Student: The target is a YozE SAM-like domain-containing protein from Gammaproteobacteria.

Its sequence is: MNEKTERYADEMFPSDYESWRYCIEGKCGQSLTPEFLQARIAILGDPHHEESRRFASLYGEPWREQVLAWFQRAADEAR

The starting antibody Fv is: VH: QVQLVQSGAEVKKPGSSVKVSCKASGGGFSLSLFHWVRQAPGQGLEWIGRILPLRGNTNYNQKFKGRATITADKSTSTAYMELSSLRSEDTAVYYCARGFFFSPGAFEYWGQGTLVTVSS VL: QIQLTQSPSSLSASVGDRVTITCSASSSIESVYWYQQKPGKAPKAWIYYTSILQSGVPSRFSGSGSGTDYTLTISSLQPEDFATYYCQQSQDDPVTFGGGTKVEIK

Predicted complex (target, then binder):
């Protein structure tokens, strides 16, 4: 376990891309597969989709945009 | 390791209340949705409500509004569901389930369930 | 509220059979989620967003659908697939589940 991984284990709210990846992969056990990433991008990238509306209502529009950008970055890096 | 560990089984009399706990591990507690779902013996799944601990906001199935109270304690990473004015038809296994911020519509992890038996 | 009707409510099939479970919504929705539940156990997340398999779910499982009509398919039924399968929607409150489909292996 490296120091970055241990540091991010205590964060309640992801503050950067690495802490966000650790939150999903490390804390939640969700692999960032191409299929998963494309599904998240398609849904969160459509502001009219009911899940996107629920996401924005729960967490705020700026957070929806930030998380979408992190999914897009992860997808680009997986190519 | 994401886990949801629920409090133990309870036997209650009609008219009383029960409060079930759900302790979460793995971090991210404030950002997760915590749902409560019940299953009567031999029956399907019925949603009771949810909480987002970040803001403390709750949403209830109207069927349970007035009887169910869902709360969260961020300091212990524990969600609670209290059901009052218990009746025999409230006999069920009560589950907590966790929806993460990146997929709030899904119930990704479930607790082991808490059997609540209501009998006279 | 959105009602989900699953069909059939139960089925018996042989090992190797193709099994299809349907979930019909009372109004159009964007996606469904599927859960597998074995007797005495909590449900497990199985398929999300209609077609995306949860980690560890065998590739013989698939999901499809849109609008009001969704399916879960097992291409070649195995003994460990004995379970009840539930569909779920989270689009509109209250969150609702289908009535379940119990799959029995002959």
């Amino acid at each position: 376990m490296n120091e970055k991984t241990e540091r991010y284990a205590d964060e309640m709210f992801p503050s950067d891309y690495e802490s966000w990846r650790y939150c999903i992969e490390g804390k939640c056990g969700q692999s960032l597969t191409p299929e998963f990433l494309q599904a998240r991008i398609a849904i969160l990238g459509d502001p009219h989709h009911e899940e996107s509306r629920r996401f924005a209502s729960l967490y705020g529009e700026p957070w929806r945009e930030q998380v979408l950008a992190w999914f897009q970055r992860a997808a680009d890096e997986a190519r | 390791q994401v886990q949801l560990v629920q409090s133990g089984a309870e036997v209650k009399k009609p008219g009383s209340s029960v409060k079930v706990s759900c302790k979460a591990s793995g971090g991210g507690f404030s950002l997760s949705l915590f749902h409560w779902v019940r299953q009567a013996p031999g029956q399907g799944l019925e949603w009771i409500g949810r909480i987002l601990p970040l803001r403390g906001n709750t949403n209830y199935n109207q069927k349970f509004k007035g009887r169910a109270t869902i709360t969260a304690d961020k300091s212990t990473s524990t969600a609670y569901m209290e059901l009052s004015s218990l009746r025999s038809e409230d006999t069920a296994v009560y589950y907590c389930a966790r929806g993460f911020f990146f997929s709030p519509g899904a119930f990704e992890y479930w607790g082991q369930g808490t059997l609540v038996t209501v009998s006279s | 509220q959105i009602q989900l009707t699953q069909s059939p409510s139960s089925l018996s099939a042989s090992v190797g059979d193709r099994v299809t479970i349907t979930c019909s919504a009372s109004s159009s929705i964007e996606s469904v989620y599927w859960y597998q539940q074995k007797p005495g156990k909590a449900p497990k997340a199985w398929i999300y967003y209609t077609s995306i398999l949860q980690s560890g779910v065998p590739s013989r499982f698939s999901g499809s659908g849109s609008g009001t009509d969704y399916t879960l398919t097992i291409s070649s039924l195995q003994p460990e697939d004995f379970a009840t399968y539930y569909c779920q929607q989270s689009q509109d409150d209250p969150v609702t589940f289908g009535g379940g489909t119990k799959v029995e292996i002959k």

All structures and binding outcomes here are a model's predictions, not laboratory measurements.

Numbering sequentially along each chain, what happens with heavy-chain proline 104 to asparagine plus light-chain isoleucine 52 to arginine?

Tutor: The modelled interaction gets weaker, so the starting design remains the incumbent, our best so far. Pro104 rests against target Glu51 and Phe55, and Ile52 against target Glu35 and Ala39. Polar replacements may spoil that packing, but the mutant cannot be placed reliably, and neither can be blamed alone.

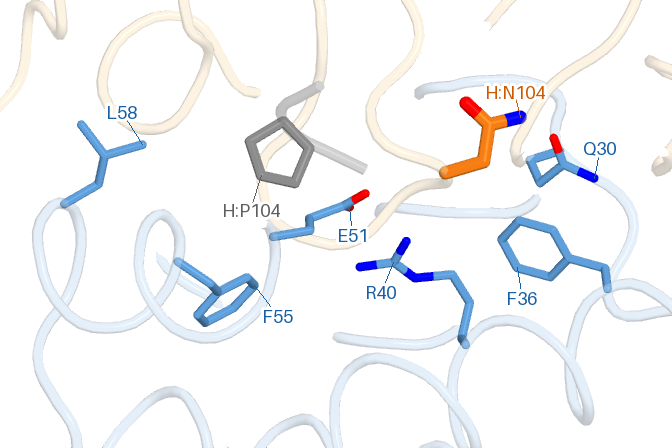
Heavy-chain proline 104 to asparagine is overlaid on the earlier pose, with the old side chain gray, the new one orange, and target residues including Glu51 and Phe55 blue. Dashes in these pictures mark polar contacts in a single prediction; some don't hold up in repeat predictions, and the text doesn't count them.

Student: What about heavy-chain leucine 52 to valine with light-chain serine 90 to aspartate?

Tutor: This mutant is less likely to bind, by the model. In the incumbent, Leu52 lies against target Leu58 and Tyr59, while the Ser90 backbone hydrogen-bonds to target Arg54. The shorter valine might fall short of that hydrophobic pair, though the new contacts are uncertain.

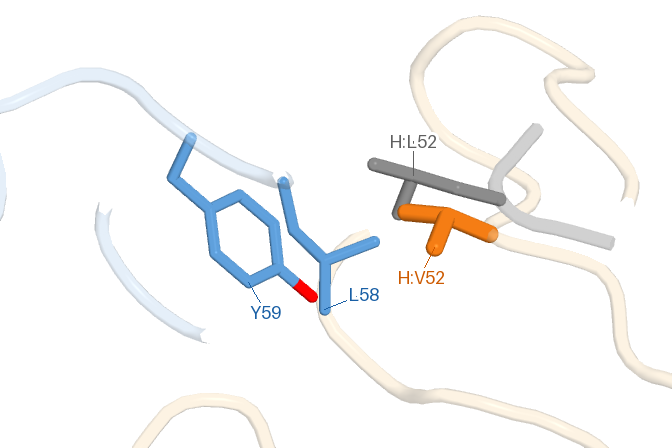
Heavy-chain leucine 52 to valine appears beside target Leu58 and Tyr59.

Student: And heavy-chain leucine 33 to valine with heavy-chain arginine 55 to proline?

Tutor: Predicted binding weakens. Both original residues engage target Leu58, Leu33 by packing and Arg55 by a hydrogen bond to its backbone. Valine has less reach, and proline cannot donate that bond, but no dependable structure emerges to show what matters.

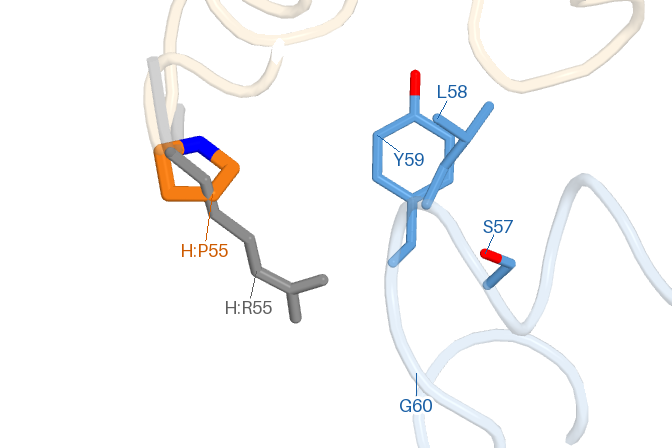
Heavy-chain arginine 55 to proline is shown with target Ser57 through Gly60.

Student: How does heavy-chain arginine 55 to methionine do alone?

Tutor: It weakens the modelled interaction, so the incumbent stays. Methionine is long, but lacks arginine's charge and cannot donate a side-chain hydrogen bond to target Leu58. This CDR-H2 position seems to need more than length, although the mutant's placement is too doubtful to say why.

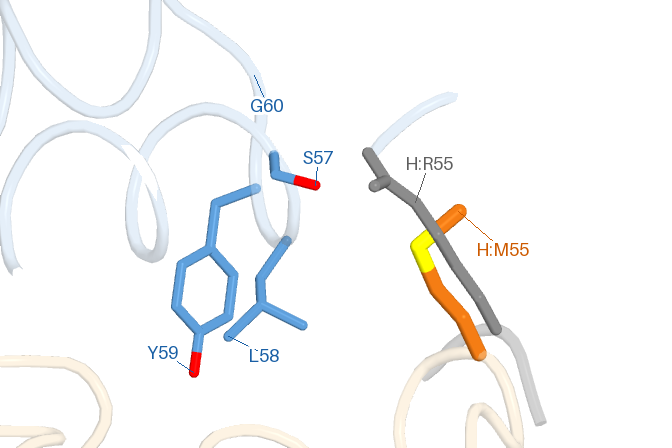
Heavy-chain arginine 55 to methionine is drawn near target Leu58 and Tyr59.

Student: What comes of heavy-chain glycine 26 to glutamate?

Tutor: The prediction is about the same, and the replacement is not kept. This CDR-H1 glycine only grazes target Lys27, and glutamate merely brushes target Gly26 and Lys27, forming no salt bridge. Elsewhere, heavy-chain Arg50 no longer sits near the like-charged target Arg54, and light-chain Ile52 loses contact with target Glu35.

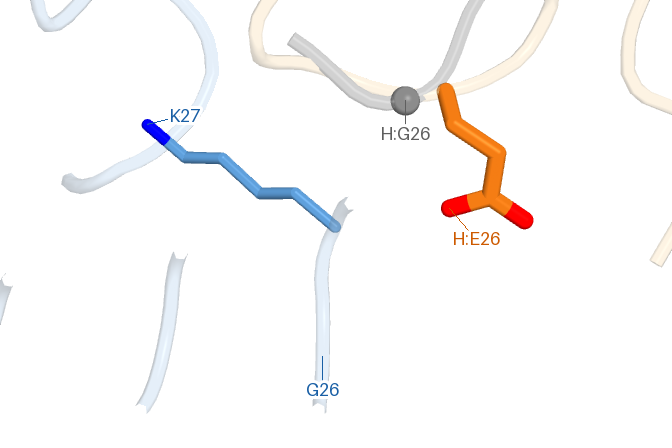
Heavy-chain glycine 26 to glutamate appears with target Gly26 and Lys27.

Student: Suppose we change light-chain serine 90 to aspartate and light-chain glutamine 91 to asparagine?

Tutor: Modelled binding holds level, leaving the incumbent in place. Both CDR-L3 positions keep their backbone hydrogen bonds to target Arg54, and Asn91 meets target Glu50 as glutamine does. Asp90 adds a salt bridge to Arg54 without net benefit. Its tolerance here suggests, without proving, that heavy-chain Val52 is the trouble in the earlier pairing.

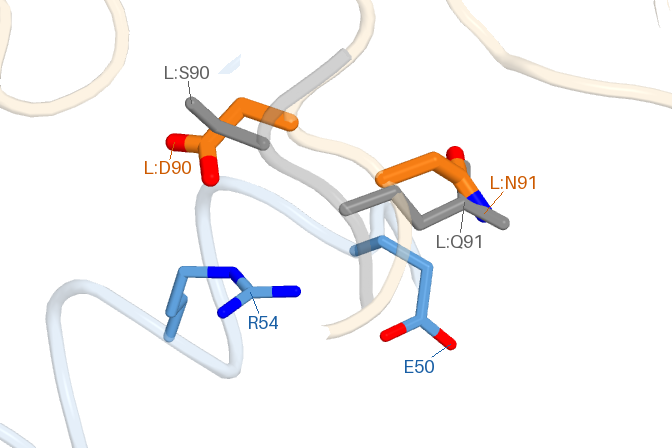
Light-chain serine 90 to aspartate and glutamine 91 to asparagine are shown with target Glu50 and Arg54.

Student: What does heavy-chain leucine 33 to isoleucine do?

Tutor: It makes little predicted difference and is not adopted. Isoleucine preserves the contact with target Leu58 and also reaches Tyr59. Meanwhile, heavy-chain Arg55 loses its hydrogen bond to target Leu58, so that bond alone may not explain arginine's advantage over methionine.

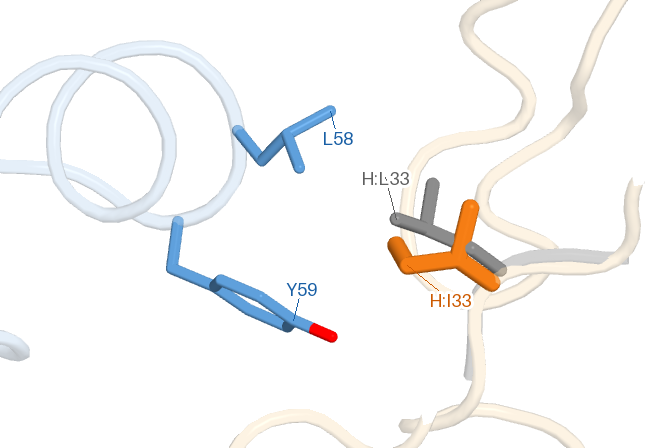
Heavy-chain leucine 33 to isoleucine is drawn beside target Leu58 and Tyr59.

Student: How about heavy-chain glycine 105 to arginine with light-chain glutamine 91 to leucine?

Tutor: By the model, binding becomes less likely, and both are dropped. Gly105 lightly touches target Glu51, while Gln91 lies against target Glu50 and bonds through its backbone to Arg54. Arginine might crowd CDR-H3 despite the nearby opposite charge, but the model settles on no trustworthy arrangement, and leucine could also be responsible.

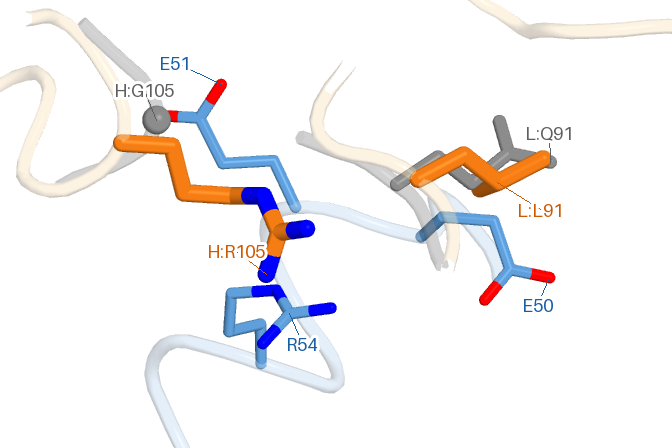
Heavy-chain glycine 105 to arginine and light-chain glutamine 91 to leucine are overlaid on the earlier pose near target Glu50, Glu51 and Arg54.

Student: And light-chain serine 90 to alanine?

Tutor: The modelled interaction is essentially unchanged, so serine stays. Alanine makes the same backbone hydrogen bond to target Arg54. A contact through the main chain plausibly explains why serine, alanine and aspartate can all serve here.

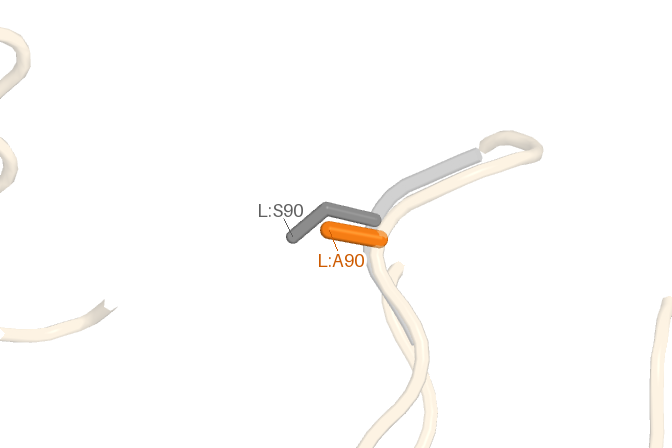
Light-chain serine 90 to alanine is shown with no target residue near enough to draw.

Student: What happens with heavy-chain phenylalanine 100 to tyrosine?

Tutor: The model finds it about as likely to bind, and the incumbent stands. Either ring sits against target Cys28, and the added hydroxyl gains no evident partner. A new hydrogen bond from the light-chain Gln91 backbone to target Glu50 brings no overall advantage.

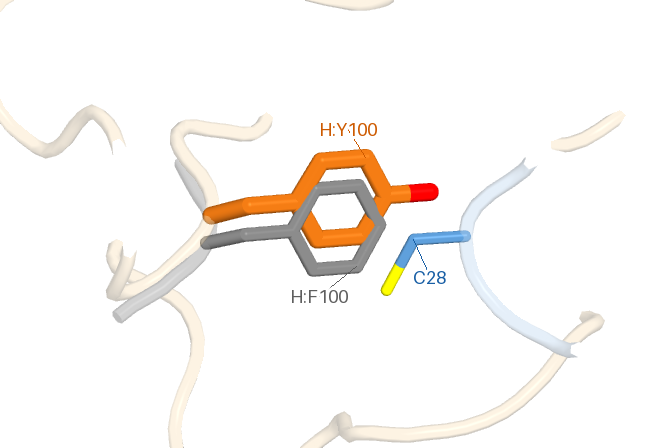
Heavy-chain phenylalanine 100 to tyrosine appears beside target Cys28.

Student: What about heavy-chain leucine 31 to isoleucine with heavy-chain proline 104 to isoleucine?

Tutor: The modelled interaction gets stronger, and this mutant becomes the incumbent. In CDR-H1, Ile31 keeps the packing with target Phe13 and the backbone hydrogen bond to Tyr59, but loses Met12. In CDR-H3, Ile104 retains proline's contacts with target Glu51 and Phe55 and adds Arg54. A larger hydrophobic side chain may fit better against the ring and the carbon stems of those charged residues, though neither replacement is tested alone. The gain comes despite light-chain Tyr33 losing its hydrogen bond to target Glu51.

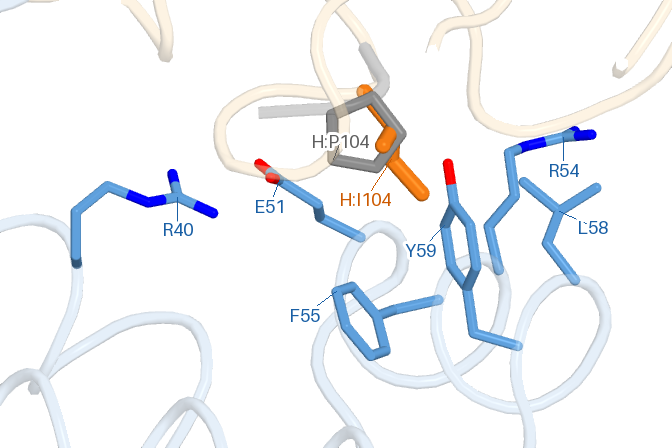
Heavy-chain proline 104 to isoleucine is shown among target residues including Glu51, Arg54 and Phe55.

Student: How does heavy-chain serine 103 to lysine fare with light-chain glutamate 30 to serine?

Tutor: Predicted binding becomes much stronger, and both join the incumbent. Ser103 scarcely reaches target Arg40 and Glu51, whereas the longer lysine lies against target Phe36 and hydrogen-bonds to Gln30. In CDR-L1, Glu30 leans on target His49, while serine hydrogen-bonds to target Glu50. Removing a negative charge near that glutamate may also ease repulsion. Heavy-chain Gly27 gains a backbone-to-backbone hydrogen bond with target Lys27 as well. The two replacements' contributions cannot be separated.

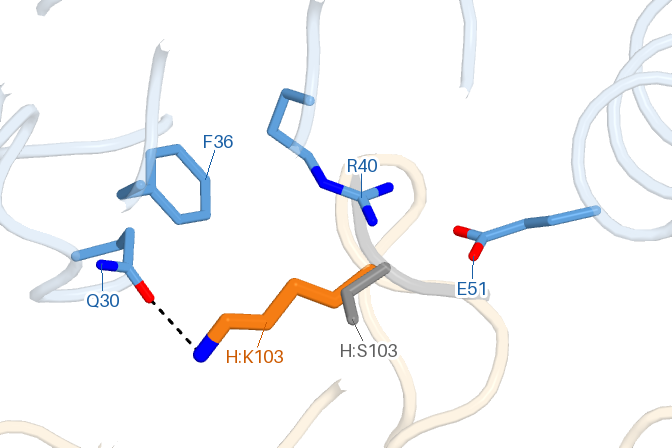
Heavy-chain serine 103 to lysine is drawn with target Gln30, Phe36, Arg40 and Glu51.

Student: What follows from light-chain tyrosine 49 to serine?

Tutor: Computed binding hardly shifts, so tyrosine is retained. This CDR-L2 position trades ring packing against target Ile43 for a hydrogen bond to target Arg40, and heavy-chain Ile104 picks up target Tyr59. Those gains may offset the missing ring.

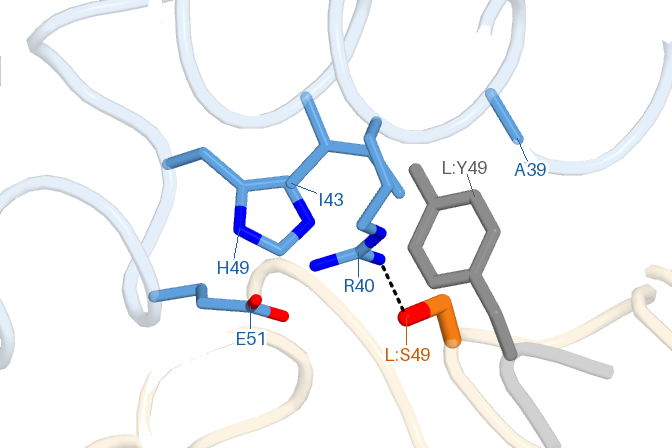
Light-chain tyrosine 49 to serine appears near target Arg40, Ile43 and Glu51.

Student: And heavy-chain phenylalanine 101 to tyrosine?

Tutor: This mutant is more likely to bind, by the model, and takes over as incumbent. Phenylalanine contacts target Phe13, Trp20, Ile24 and Tyr59. Tyrosine hydrogen-bonds to target Trp20 and nestles against Phe55, Tyr59 and Val67. The hydroxyl probably helps by finding a polar partner within a largely hydrophobic pocket, even though neighbouring heavy-chain Phe102 loses contact with target Phe36.

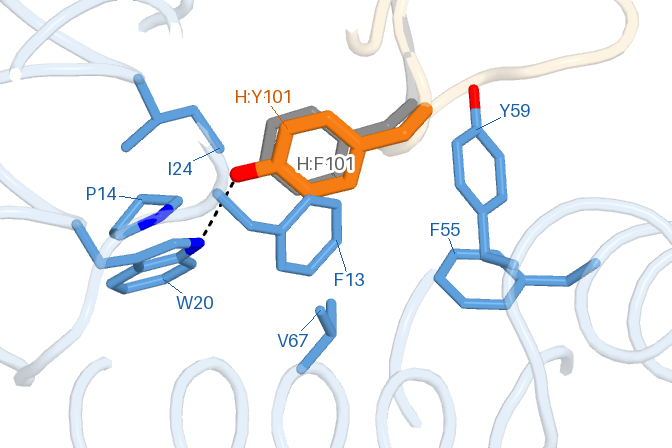
Heavy-chain phenylalanine 101 to tyrosine is shown among target residues including Trp20, Phe55, Tyr59 and Val67.

Student: What does heavy-chain glycine 28 to serine do?

Tutor: It leaves the modelled interaction much as it is, and is not carried forward. Glycine skims target Asp10, Glu11 and Cys23, and serine only skims Met12. The position appears too loosely engaged for this small addition to matter.

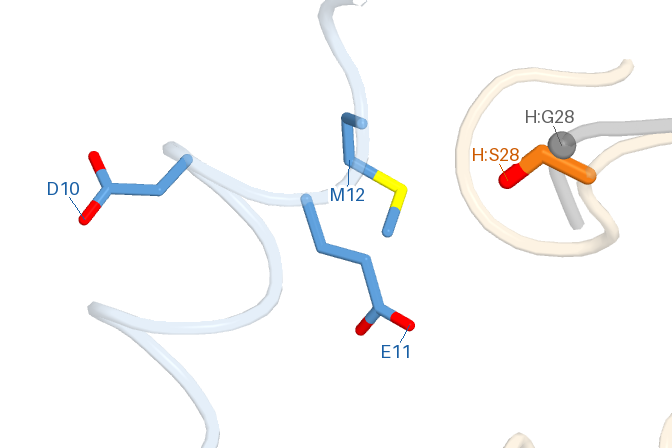
Heavy-chain glycine 28 to serine is drawn near target Asp10, Glu11 and Met12.

Student: How about light-chain glutamine 91 to histidine with light-chain valine 95 to phenylalanine?

Tutor: Predicted binding is about equal, so neither is kept. His91 preserves the packing with target Glu50, adding a hydrogen bond to it and a backbone bond to target Arg54. Phe95 rests against Arg54, whereas valine has no consistent contact. However, heavy-chain Arg50 again approaches target Arg54, and their repulsion may cancel the gains.

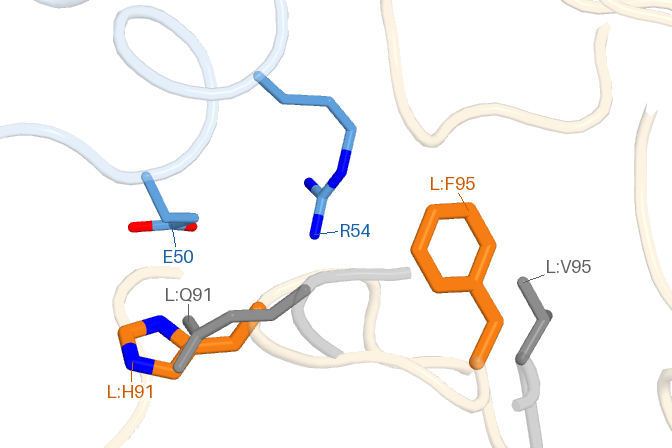
Light-chain glutamine 91 to histidine and valine 95 to phenylalanine appear with target Glu50 and Arg54.

Student: Which design is best overall?

Tutor: The incumbent carrying heavy-chain Ile31, Tyr101, Lys103 and Ile104, with light-chain Ser30. Its modelled interaction is far stronger than the starting design's, and its interface is predicted with confidence.

Its sequence is: VH: QVQLVQSGAEVKKPGSSVKVSCKASGGGFSISLFHWVRQAPGQGLEWIGRILPLRGNTNYNQKFKGRATITADKSTSTAYMELSSLRSEDTAVYYCARGFYFKIGAFEYWGQGTLVTVSS VL: QIQLTQSPSSLSASVGDRVTITCSASSSISSVYWYQQKPGKAPKAWIYYTSILQSGVPSRFSGSGSGTDYTLTISSLQPEDFATYYCQQSQDDPVTFGGGTKVEIK

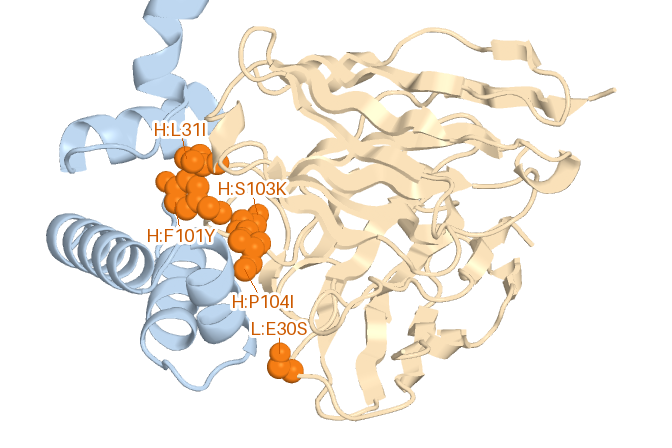
The whole final complex shows the target in pale blue and the binder in pale orange, with side chains that differ from the start as orange spheres.

Student: What does this target want from a binder?

Tutor: The predictions favor an aromatic, largely hydrophobic heavy-chain CDR-H3. That means either tested ring at 100 against target Cys28, tyrosine at 101 bonding to target Trp20, and the unvaried Phe102 against target Ile24, Cys28 and Phe71. They also favor a long hydrogen-bond donor at 103 and a branched hydrophobic residue at 104, though both findings come from paired replacements.

Around that core, aliphatic heavy-chain residues 31, 33 and 52 cover target Phe13, Leu58 and Tyr59, with arginine preferred at heavy-chain 55. Small, neutral, polar serine at light-chain 30 appears to suit target Glu50, while light-chain 49 and 90 tolerate some variety.

The predictions argue against methionine at heavy-chain 55. Less certainly, they disfavor combinations that shorten heavy-chain 33 or 52, or put proline at heavy-chain 55, asparagine at 104 or arginine at 105. Light-chain Arg52 and Leu91 share that suspicion. Extra CDR-L3 contacts with target Arg54 bring no predicted gain.